The target is a phage tail protein from Oscillospiraceae.

Target sequence: MSKKGKIKLDIGTRSFYMDGVKRSGGYIQEETKAVNGILRNISGKAAEIFQFSGRIAPSDKAYAWAALSENGGKTINFTADGVLYSGYILSEIEMDFQPDRMIGSLMIKLRGAE

The starting binder is an antibody Fv with a heavy chain (HC) and a light chain (LC), each numbered sequentially from its first residue.

Starting design: VH: EVQLVESGGGLVQPGGSLRLSCATSGYSFRSYSIHWVRQAPGKGLEWVASIDPVEDIINYNQRFKGRFTISLDKSKRTAYLQMNSLRAEDTAVYYCASSAFYKLEYWGQGTLVTVSS VL: DIQMTQSPSSLSASVGDRVTITCRASQSLDNGYNFLVHWYQQKPGKAPKVLISYISRLQSGVPSRFSGSGSGTDFTLTISSLQPEDFATYYCQHYRKKLLTFGQGTKVEIK

Modelled complex:
Amino acid sequence: MSKKGKIKLDIGTRSFYMDGVKRSGGYIQEETKAVNGILRNISGKAAEIFQFSGRIAPSDKAYAWAALSENGGKTINFTADGVLYSGYILSEIEMDFQPDRMIGSLMIKLRGAE
Amino acid sequence: EVQLVESGGGLVQPGGSLRLSCATSGYSFRSYSIHWVRQAPGKGLEWVASIDPVEDIINYNQRFKGRFTISLDKSKRTAYLQMNSLRAEDTAVYYCASSAFYKLEYWGQGTLVTVSS
Amino acid sequence: DIQMTQSPSSLSASVGDRVTITCRASQSLDNGYNFLVHWYQQKPGKAPKVLISYISRLQSGVPSRFSGSGSGTDFTLTISSLQPEDFATYYCQHYRKKLLTFGQGTKVEIK
Repeated sequence: MSKKGKIKLDIGTRSFYMDGVKRSGGYIQEETKAVNGILRNISGKAAEIFQFSGRIAPSDKAYAWAALSENGGKTINFTADGVLYSGYILSEIEMDFQPDRMIGSLMIKLRGAE
Repeated sequence: EVQLVESGGGLVQPGGSLRLSCATSGYSFRSYSIHWVRQAPGKGLEWVASIDPVEDIINYNQRFKGRFTISLDKSKRTAYLQMNSLRAEDTAVYYCASSAFYKLEYWGQGTLVTVSS
Repeated sequence: DIQMTQSPSSLSASVGDRVTITCRASQSLDNGYNFLVHWYQQKPGKAPKVLISYISRLQSGVPSRFSGSGSGTDFTLTISSLQPEDFATYYCQHYRKKLLTFGQGTKVEIK
């Protein structure tokens, strides 16, 4: 179930609802919608680096780090809003918590394995 | 099989320069940062520097900034450590290591640098 | 910067002993970085190798007698029943703000 206005990022068995994504290197494969019989669900590398940004509550720190410990050091696939991207490495998770607010920032970076 | 092979160590006089190389193979080169870590005789590990092969982001231990320069030749899958203005306290085994997730997962066997007159 | 201080600096133990090594951060790592604590084993004349990552996750091929735990400022490596091949030097390492820091090391010697 995705939240309104969020990107649902699936890594292994973990899901994150992110506010945005920055793409760099390479390109995203263009597709024609189902009216032409072509599906949006085309897998493969779309960019060298995907950097997702969002928010995280302190109680979810362990959940976010579990994605790193479960999927780190190996080539994985991930899904963003139902689109499968293949051949990536989870390369970075960063969290930053402001002292006077209990909502932190979350960044998740995925890098092409090549 | 993953391999990191350091070379370029040796004896050098104080004030001299030396360039170390770290040849890598057997892993997705673009997916790992490369680090230099040194260990003086009988002492502990000391992180020196890192370079990200995709974003070209470089970080140094402040104790070496200005004297040591890390660089990367992507076509040769080789990292370098240029060491200038060497001092006796720079005598150490220099390791290269690769890291994907903030841990140094693969290590070379090290190359000895001796700074002595 | 964060310093990592290991205790003890060295210890002598017999095969079969339970060994505990601690690593203390100079300030709390609870701002999202406490998970990024790793343990390395180094035998004489060889490069270090990852033993435990992310506080408690055993690296592939590492025997189950090794375990890690900790939070805040205090992290531990435990060997439940010391074996002859475990006599080595152990290092903790953390990552923060793109910098890596090692503890001073703990040498485990045969008694």

Every structure and every binding effect described here is a computed prediction; nothing has been measured in a laboratory.

The first variant puts glutamine in place of LC Tyr33, in CDR-L1. Predicted binding is essentially unchanged, so the starting design remains the best design so far. Tyr33 only grazes target Met95, and Gln33 touches Met95 and Trp65 just as lightly. With so little contact at stake before or after, a flat result is unsurprising.

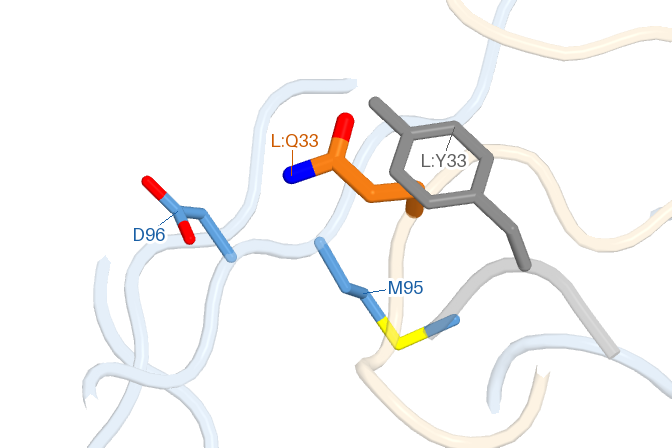
Glutamine (orange) in place of LC Tyr33 (gray), with target Met95 and Asp96 in blue. Dashes in these pictures mark polar contacts in a single prediction; the text follows the consensus of the predictions, so the two can differ.

Next comes serine in place of HC Val54, in CDR-H2. Predicted binding is much weaker, and the swap is dropped. Val54 packs against target Ile49, whereas the model finds no reliable placement for the serine variant. A likely reason is that serine is smaller and more polar, a poor substitute for valine beside a greasy isoleucine.

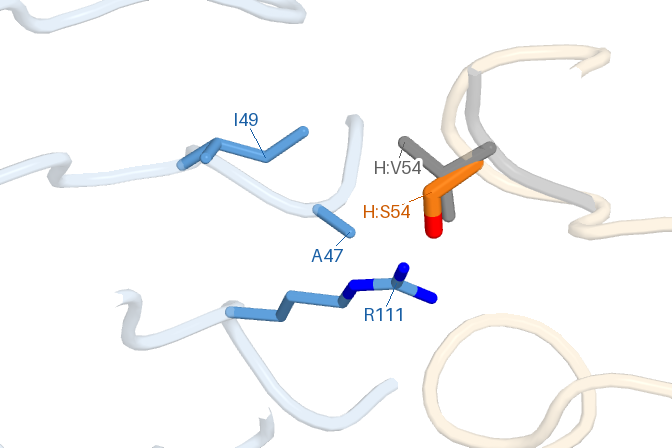
Serine in place of HC Val54, shown with target Ala47, Ile49 and Arg111.

Another variant pairs two light-chain swaps: histidine in place of Arg57 (CDR-L2) and glutamate in place of Lys98 (CDR-L3). The predicted effect is neutral, and neither is carried forward. Arg57 loses its side-chain hydrogen bond to the backbone of target Ser69, leaving His57 with a glancing touch. Lys98 gives up a salt bridge with target Glu92, and Glu98 finds no lasting partner. HC Phe101 trades Leu68 for Ile93 on the target, which may offset part of the loss.

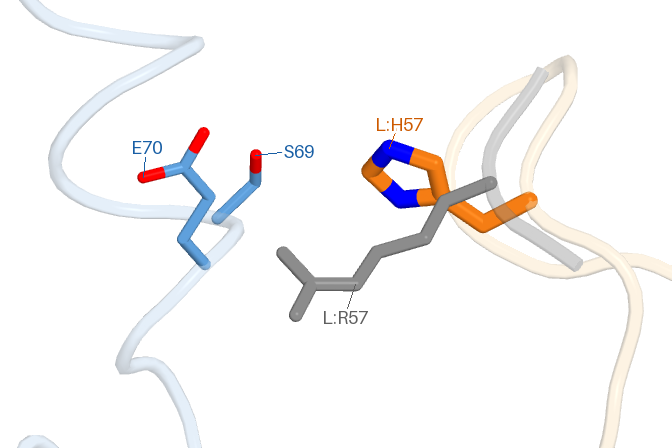
Histidine in place of LC Arg57, near target Ser69 and Glu70.

Tryptophan in place of LC Tyr54, in CDR-L2, follows. Predicted binding does not move appreciably, and Tyr54 stays. Tyrosine packs on target Leu68 and Ser69; tryptophan, though larger, meets them only loosely. Elsewhere, LC Asn31 gains a side-chain hydrogen bond to the backbone of target Phe97, which might compensate.

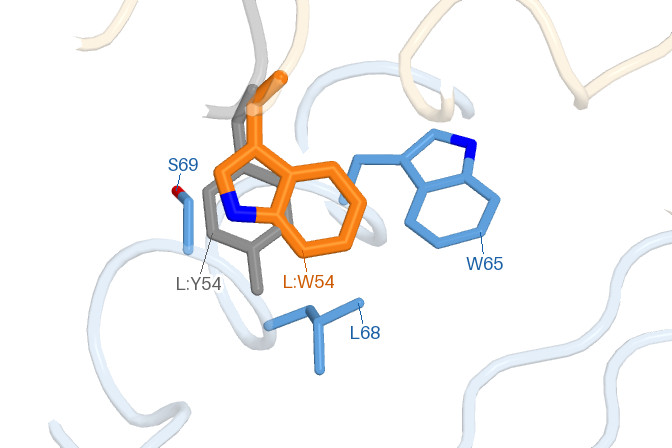
Tryptophan in place of LC Tyr54, with target Trp65, Leu68 and Ser69.

The next variant combines isoleucine in place of HC Glu55 (CDR-H2) with leucine in place of LC Tyr33. Predicted binding is much weaker, so both are set aside. Glu55 packs on target Ile49 and forms salt bridges with target Lys109 and Arg111. No trustworthy pose emerges for the variant, but isoleucine carries no charge and cannot replace those salt bridges, which probably matters. The share due to Leu33 is unknown.

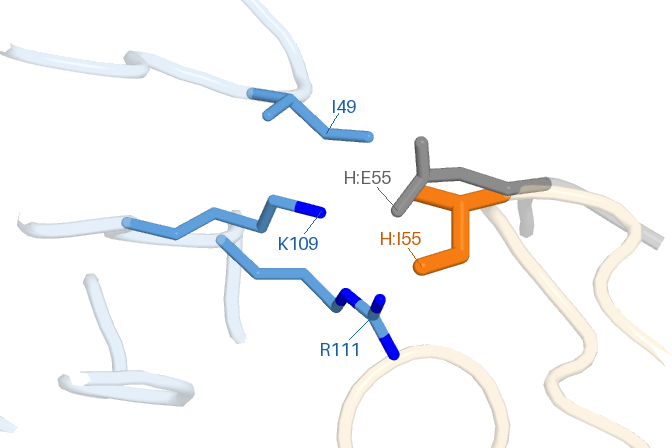
Isoleucine in place of HC Glu55, laid onto the earlier design's pose beside target Ile49, Lys109 and Arg111.

Isoleucine in place of HC Arg30 (CDR-H1) is then tried together with arginine in place of LC Gly32 (CDR-L1). The predicted effect is strongly negative, and the best design so far is kept. Arg30 packs on target Glu48 and Glu114 and makes a salt bridge with Glu48; Gly32 merely brushes Trp65 and Met95. The variant's own contacts cannot be read with confidence. Losing a positive charge beside two glutamates is a plausible cause, though the swaps are not separated.

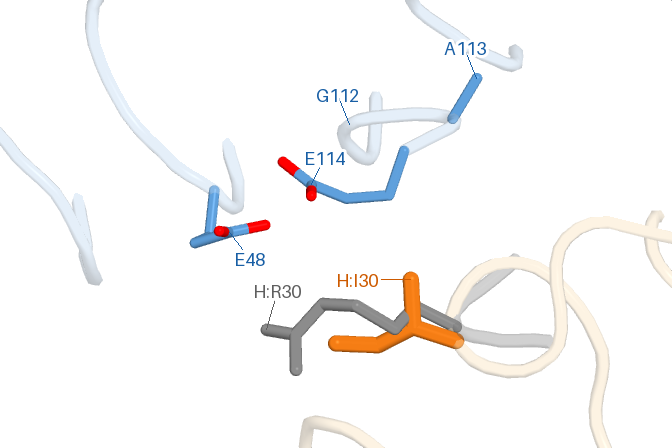
Isoleucine in place of HC Arg30, laid onto the earlier design's pose near target Glu48, Gly112, Ala113 and Glu114.

Methionine in place of LC Leu36, in CDR-L1, is a single swap. Predicted binding is stronger, and Met36 joins the best design so far. Both side chains pack on target Trp65, so the direct contact looks alike. Around it, HC Phe101 moves from target Leu68 to Ile93, and HC Ser31 loses a hydrogen bond to the backbone of Ala113. These mixed changes do not clearly explain the gain.

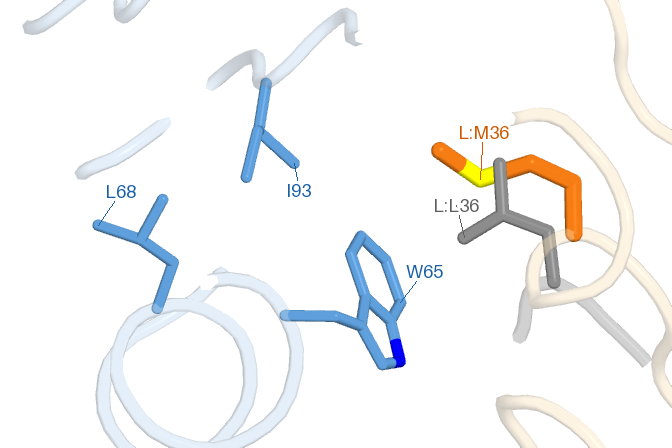
Methionine in place of LC Leu36, with target Trp65, Leu68 and Ile93.

Three heavy-chain swaps now arrive together: histidine in place of Arg30, aspartate in place of Glu55 and phenylalanine in place of Tyr102 (CDR-H3). Predicted binding is much weaker, and all three are rejected. Besides the salt bridges of Arg30 and Glu55, the variant puts at risk Tyr102, which packs on target Glu92 and hydrogen-bonds to the backbone of Ile93. Phenylalanine lacks the hydroxyl needed for that bond, and aspartate is shorter than glutamate. With no dependable pose, the blame cannot be divided.

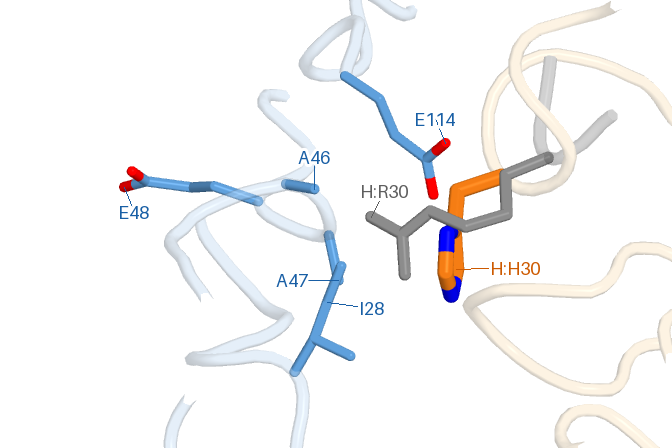
Histidine in place of HC Arg30, with target Ile28, Ala46, Ala47, Glu48 and Glu114.

The following variant has threonine in place of HC Ser28 (CDR-H1), asparagine in place of LC Asp30 (CDR-L1), and leucine restored in place of LC Met36. The predicted effect is about nil, so Met36 and the other two residues stay. Ser28 hydrogen-bonds to the backbone of target Ala113; Thr28 packs on that residue instead. Position 30 keeps its backbone hydrogen bond to target Lys61, and Leu36 still packs on Trp65. The main contacts are conserved or exchanged, consistent with a level result.

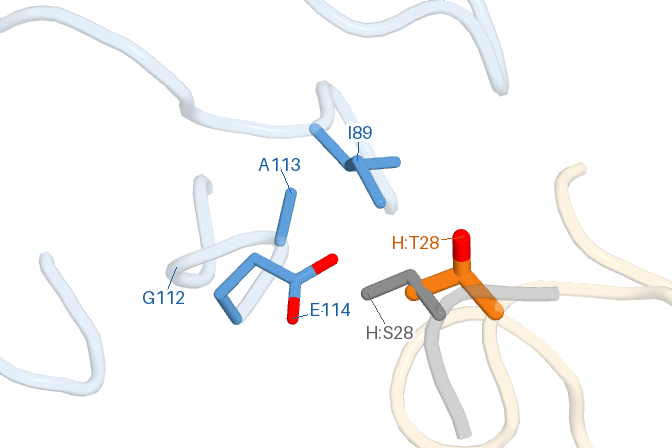
Threonine in place of HC Ser28, near target Ile89, Gly112, Ala113 and Glu114.

Tyrosine in place of HC Ser33 (CDR-H1) is combined with valine in place of LC Asn34 and tyrosine in place of LC Phe35, both in CDR-L1. Predicted binding is stronger, and all three swaps are carried forward. Ser33 has no steady target contact, while Tyr33 hydrogen-bonds to target Glu92 and Arg111 and packs on Arg111. Val34 packs on Trp65, where Asn34 only skims Lys61; Phe35 had packed on Trp65, but Tyr35 does not. Tyrosine's added ring and hydroxyl may help, though the gain belongs to the trio.

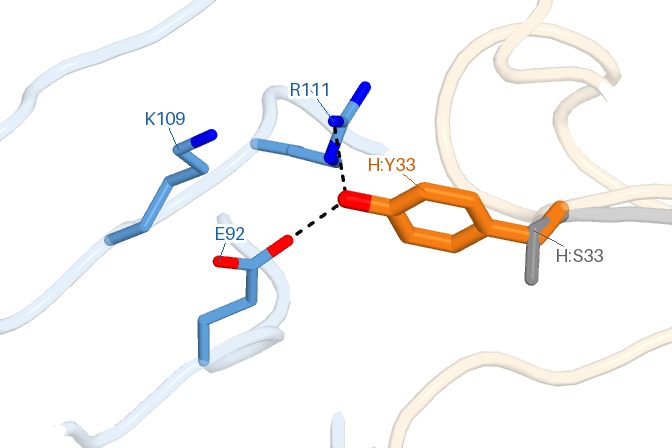
Tyrosine in place of HC Ser33, with target Glu92, Lys109 and Arg111.

Now tryptophan takes the place of HC Tyr32, in CDR-H1. Predicted binding holds level, and Tyr32 is retained. Tyrosine packs on target Ile89; tryptophan makes only light contact with Ile89 and Gly73, and HC Phe101 loses its packing on Glu92. The larger ring evidently finds no better fit here.

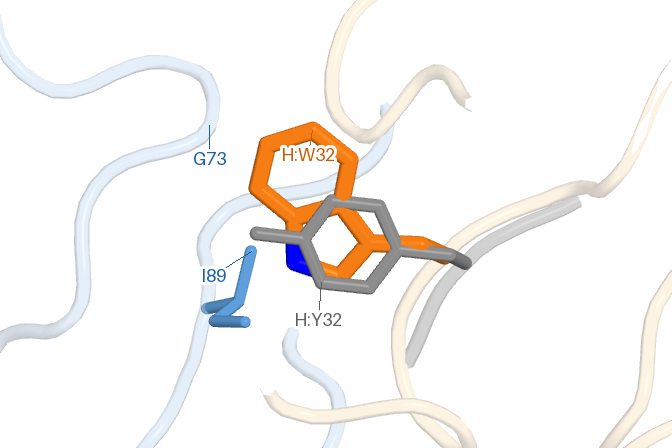
Tryptophan in place of HC Tyr32, beside target Gly73 and Ile89.

Histidine in place of HC Tyr102 and tryptophan in place of LC Val34 form the next pair. Predicted binding is weaker, and neither is kept. His102 preserves the packing on target Glu92 and the hydrogen bond to the backbone of Ile93, while Trp34 adds Ile93 and Met95 to its contact with Trp65. The cost appears elsewhere: HC Tyr33 loses its hydrogen bond to Arg111, and HC Glu55 loses its salt bridge there. Which swap causes this remains unclear.

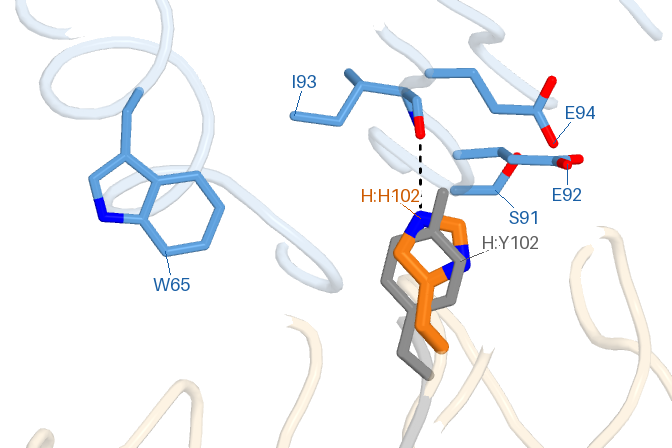
Histidine in place of HC Tyr102, with target Trp65, Ser91, Glu92, Ile93 and Glu94.

A heavy-chain trio follows: methionine in place of Arg30, phenylalanine in place of Tyr33, and methionine in place of Glu55. The predicted effect is strongly negative, and the best design so far stands. The swaps remove both charged groups that form salt bridges with the target, plus the Tyr33 hydroxyl, leaving less to pair with its charged residues. That probably contributes, but the new pose is too uncertain to show how.

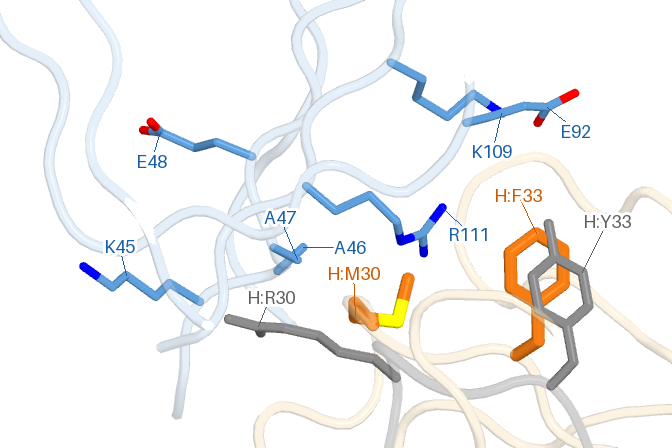
Methionine in place of HC Arg30 and phenylalanine in place of HC Tyr33, near target Lys45, Ala46, Ala47, Glu48, Glu92, Lys109 and Arg111.

Phenylalanine in place of LC Val34 tests that position alone. Predicted binding is weaker, and valine remains. Val34 packs on target Trp65, but Phe34 packs on Lys61. LC Tyr33 also loses its packing on Trp65 and its hydrogen bond to the backbone of Ile93, although Tyr35 now reaches Trp65. Phenylalanine's greater bulk may disturb the neighboring contacts.

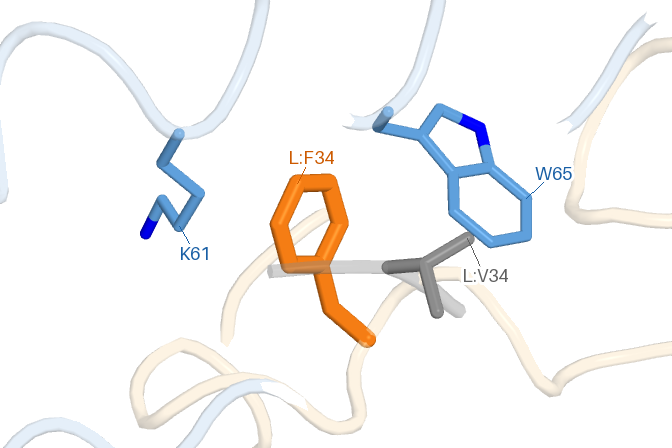
Phenylalanine in place of LC Val34, with target Lys61 and Trp65.

Tryptophan in place of HC Tyr102 is again a single swap. Predicted binding is much weaker, so tyrosine stays. The packing on target Glu92 fades to a light touch, the hydrogen bond to the backbone of Ile93 disappears, and HC Glu55 loses its salt bridge with Arg111. Tryptophan is bulkier and lacks tyrosine's hydroxyl, a likely handicap here.

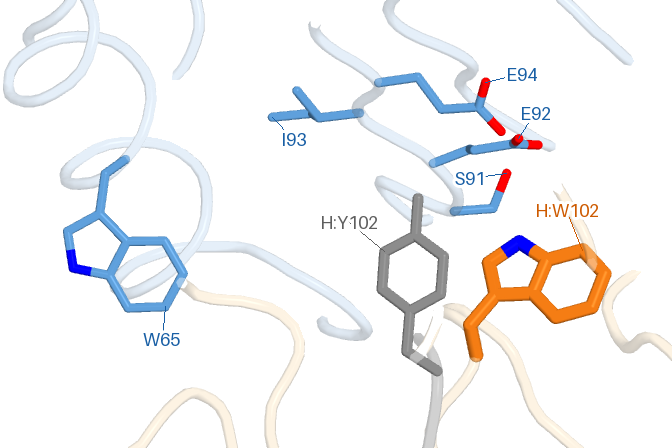
Tryptophan in place of HC Tyr102, with target Trp65, Ser91, Glu92, Ile93 and Glu94.

Another heavy-chain variant joins tryptophan in place of Ser28, phenylalanine in place of Tyr33 and histidine in place of Val54. Predicted binding is much weaker, and none is adopted. Ser28 packs on target Ala113 and Glu114 and hydrogen-bonds to the backbone of Glu114; Trp28 just grazes Glu48. Phe33 has no steady contact, while His54 gives up Ile49 for packing and a hydrogen bond with Glu48. The whole binder shifts, and LC Lys98 loses its salt bridge with Glu92, so no single swap can be blamed.

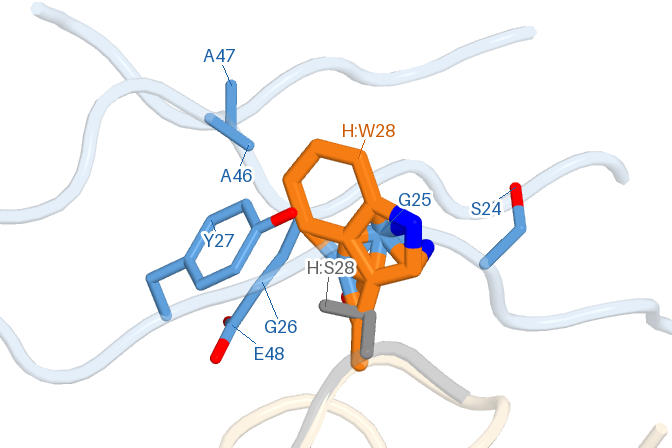
Tryptophan in place of HC Ser28, the old binder laid onto the new pose, with target Ser24, Gly25, Gly26, Tyr27, Ala46, Ala47 and Glu48.

Tyrosine in place of HC Ser28 is paired with leucine in place of HC Ser99, in CDR-H3. Predicted binding is stronger, and both swaps enter the best design so far. Tyr28 hydrogen-bonds to target Glu48 and packs on Gly112, Ala113 and Glu114. Neither Ser99 nor Leu99 has a steady target contact. HC Tyr33 loses its hydrogen bonds to Glu92 and Arg111, so the gain has a cost. Tyrosine's larger, partly polar side chain plausibly helps, but Leu99's contribution is untested.

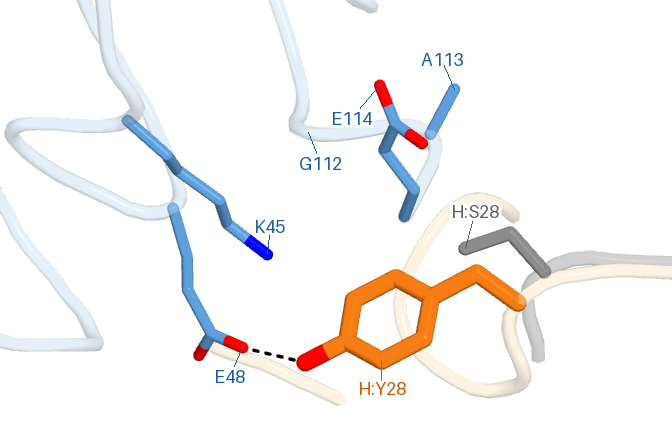
Tyrosine in place of HC Ser28, with target Lys45, Glu48, Gly112, Ala113 and Glu114.

This last variant is the best overall, with predicted binding far stronger than the starting design's.

Final design: VH: EVQLVESGGGLVQPGGSLRLSCATSGYYFRSYYIHWVRQAPGKGLEWVASIDPVEDIINYNQRFKGRFTISLDKSKRTAYLQMNSLRAEDTAVYYCASLAFYKLEYWGQGTLVTVSS VL: DIQMTQSPSSLSASVGDRVTITCRASQSLDNGYVYMVHWYQQKPGKAPKVLISYISRLQSGVPSRFSGSGSGTDFTLTISSLQPEDFATYYCQHYRKKLLTFGQGTKVEIK

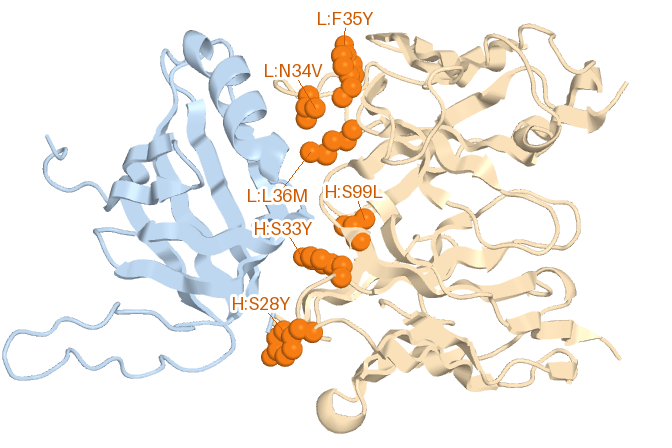
The final complex, with the target pale blue, the binder pale orange and side chains that differ from the start as orange spheres.

For this target, the predictions favor a heavy chain that matches charge with charge. They support a positive side chain at HC 30, facing target Glu48, and glutamate at HC 55, facing Lys109; every replacement tried at either position accompanies a severe predicted loss, though always alongside other swaps. HC 54 favors a compact greasy residue against Ile49: serine alone is much worse, and histidine fails in company. HC 102 favors tyrosine, beside Glu92 and Ile93; tryptophan alone is strongly unfavorable.

Tyrosine looks useful at HC 28 and HC 33, but both gains come in combinations. At HC 33 the final design keeps only the packing on Arg111, so its hydrogen bonds are not essential to the predicted gain. On the light chain, Trp65 is best met by modest greasy side chains: valine at LC 34, where phenylalanine alone is worse, and methionine at LC 36, whose advantage is less certain because leucine returns without clear loss in a mixed variant. LC 54, LC 57 and LC 98 appear more tolerant in the few swaps tried. Above all, the predictions advise against discarding the heavy chain's charges or assuming that a larger aromatic ring will bind better.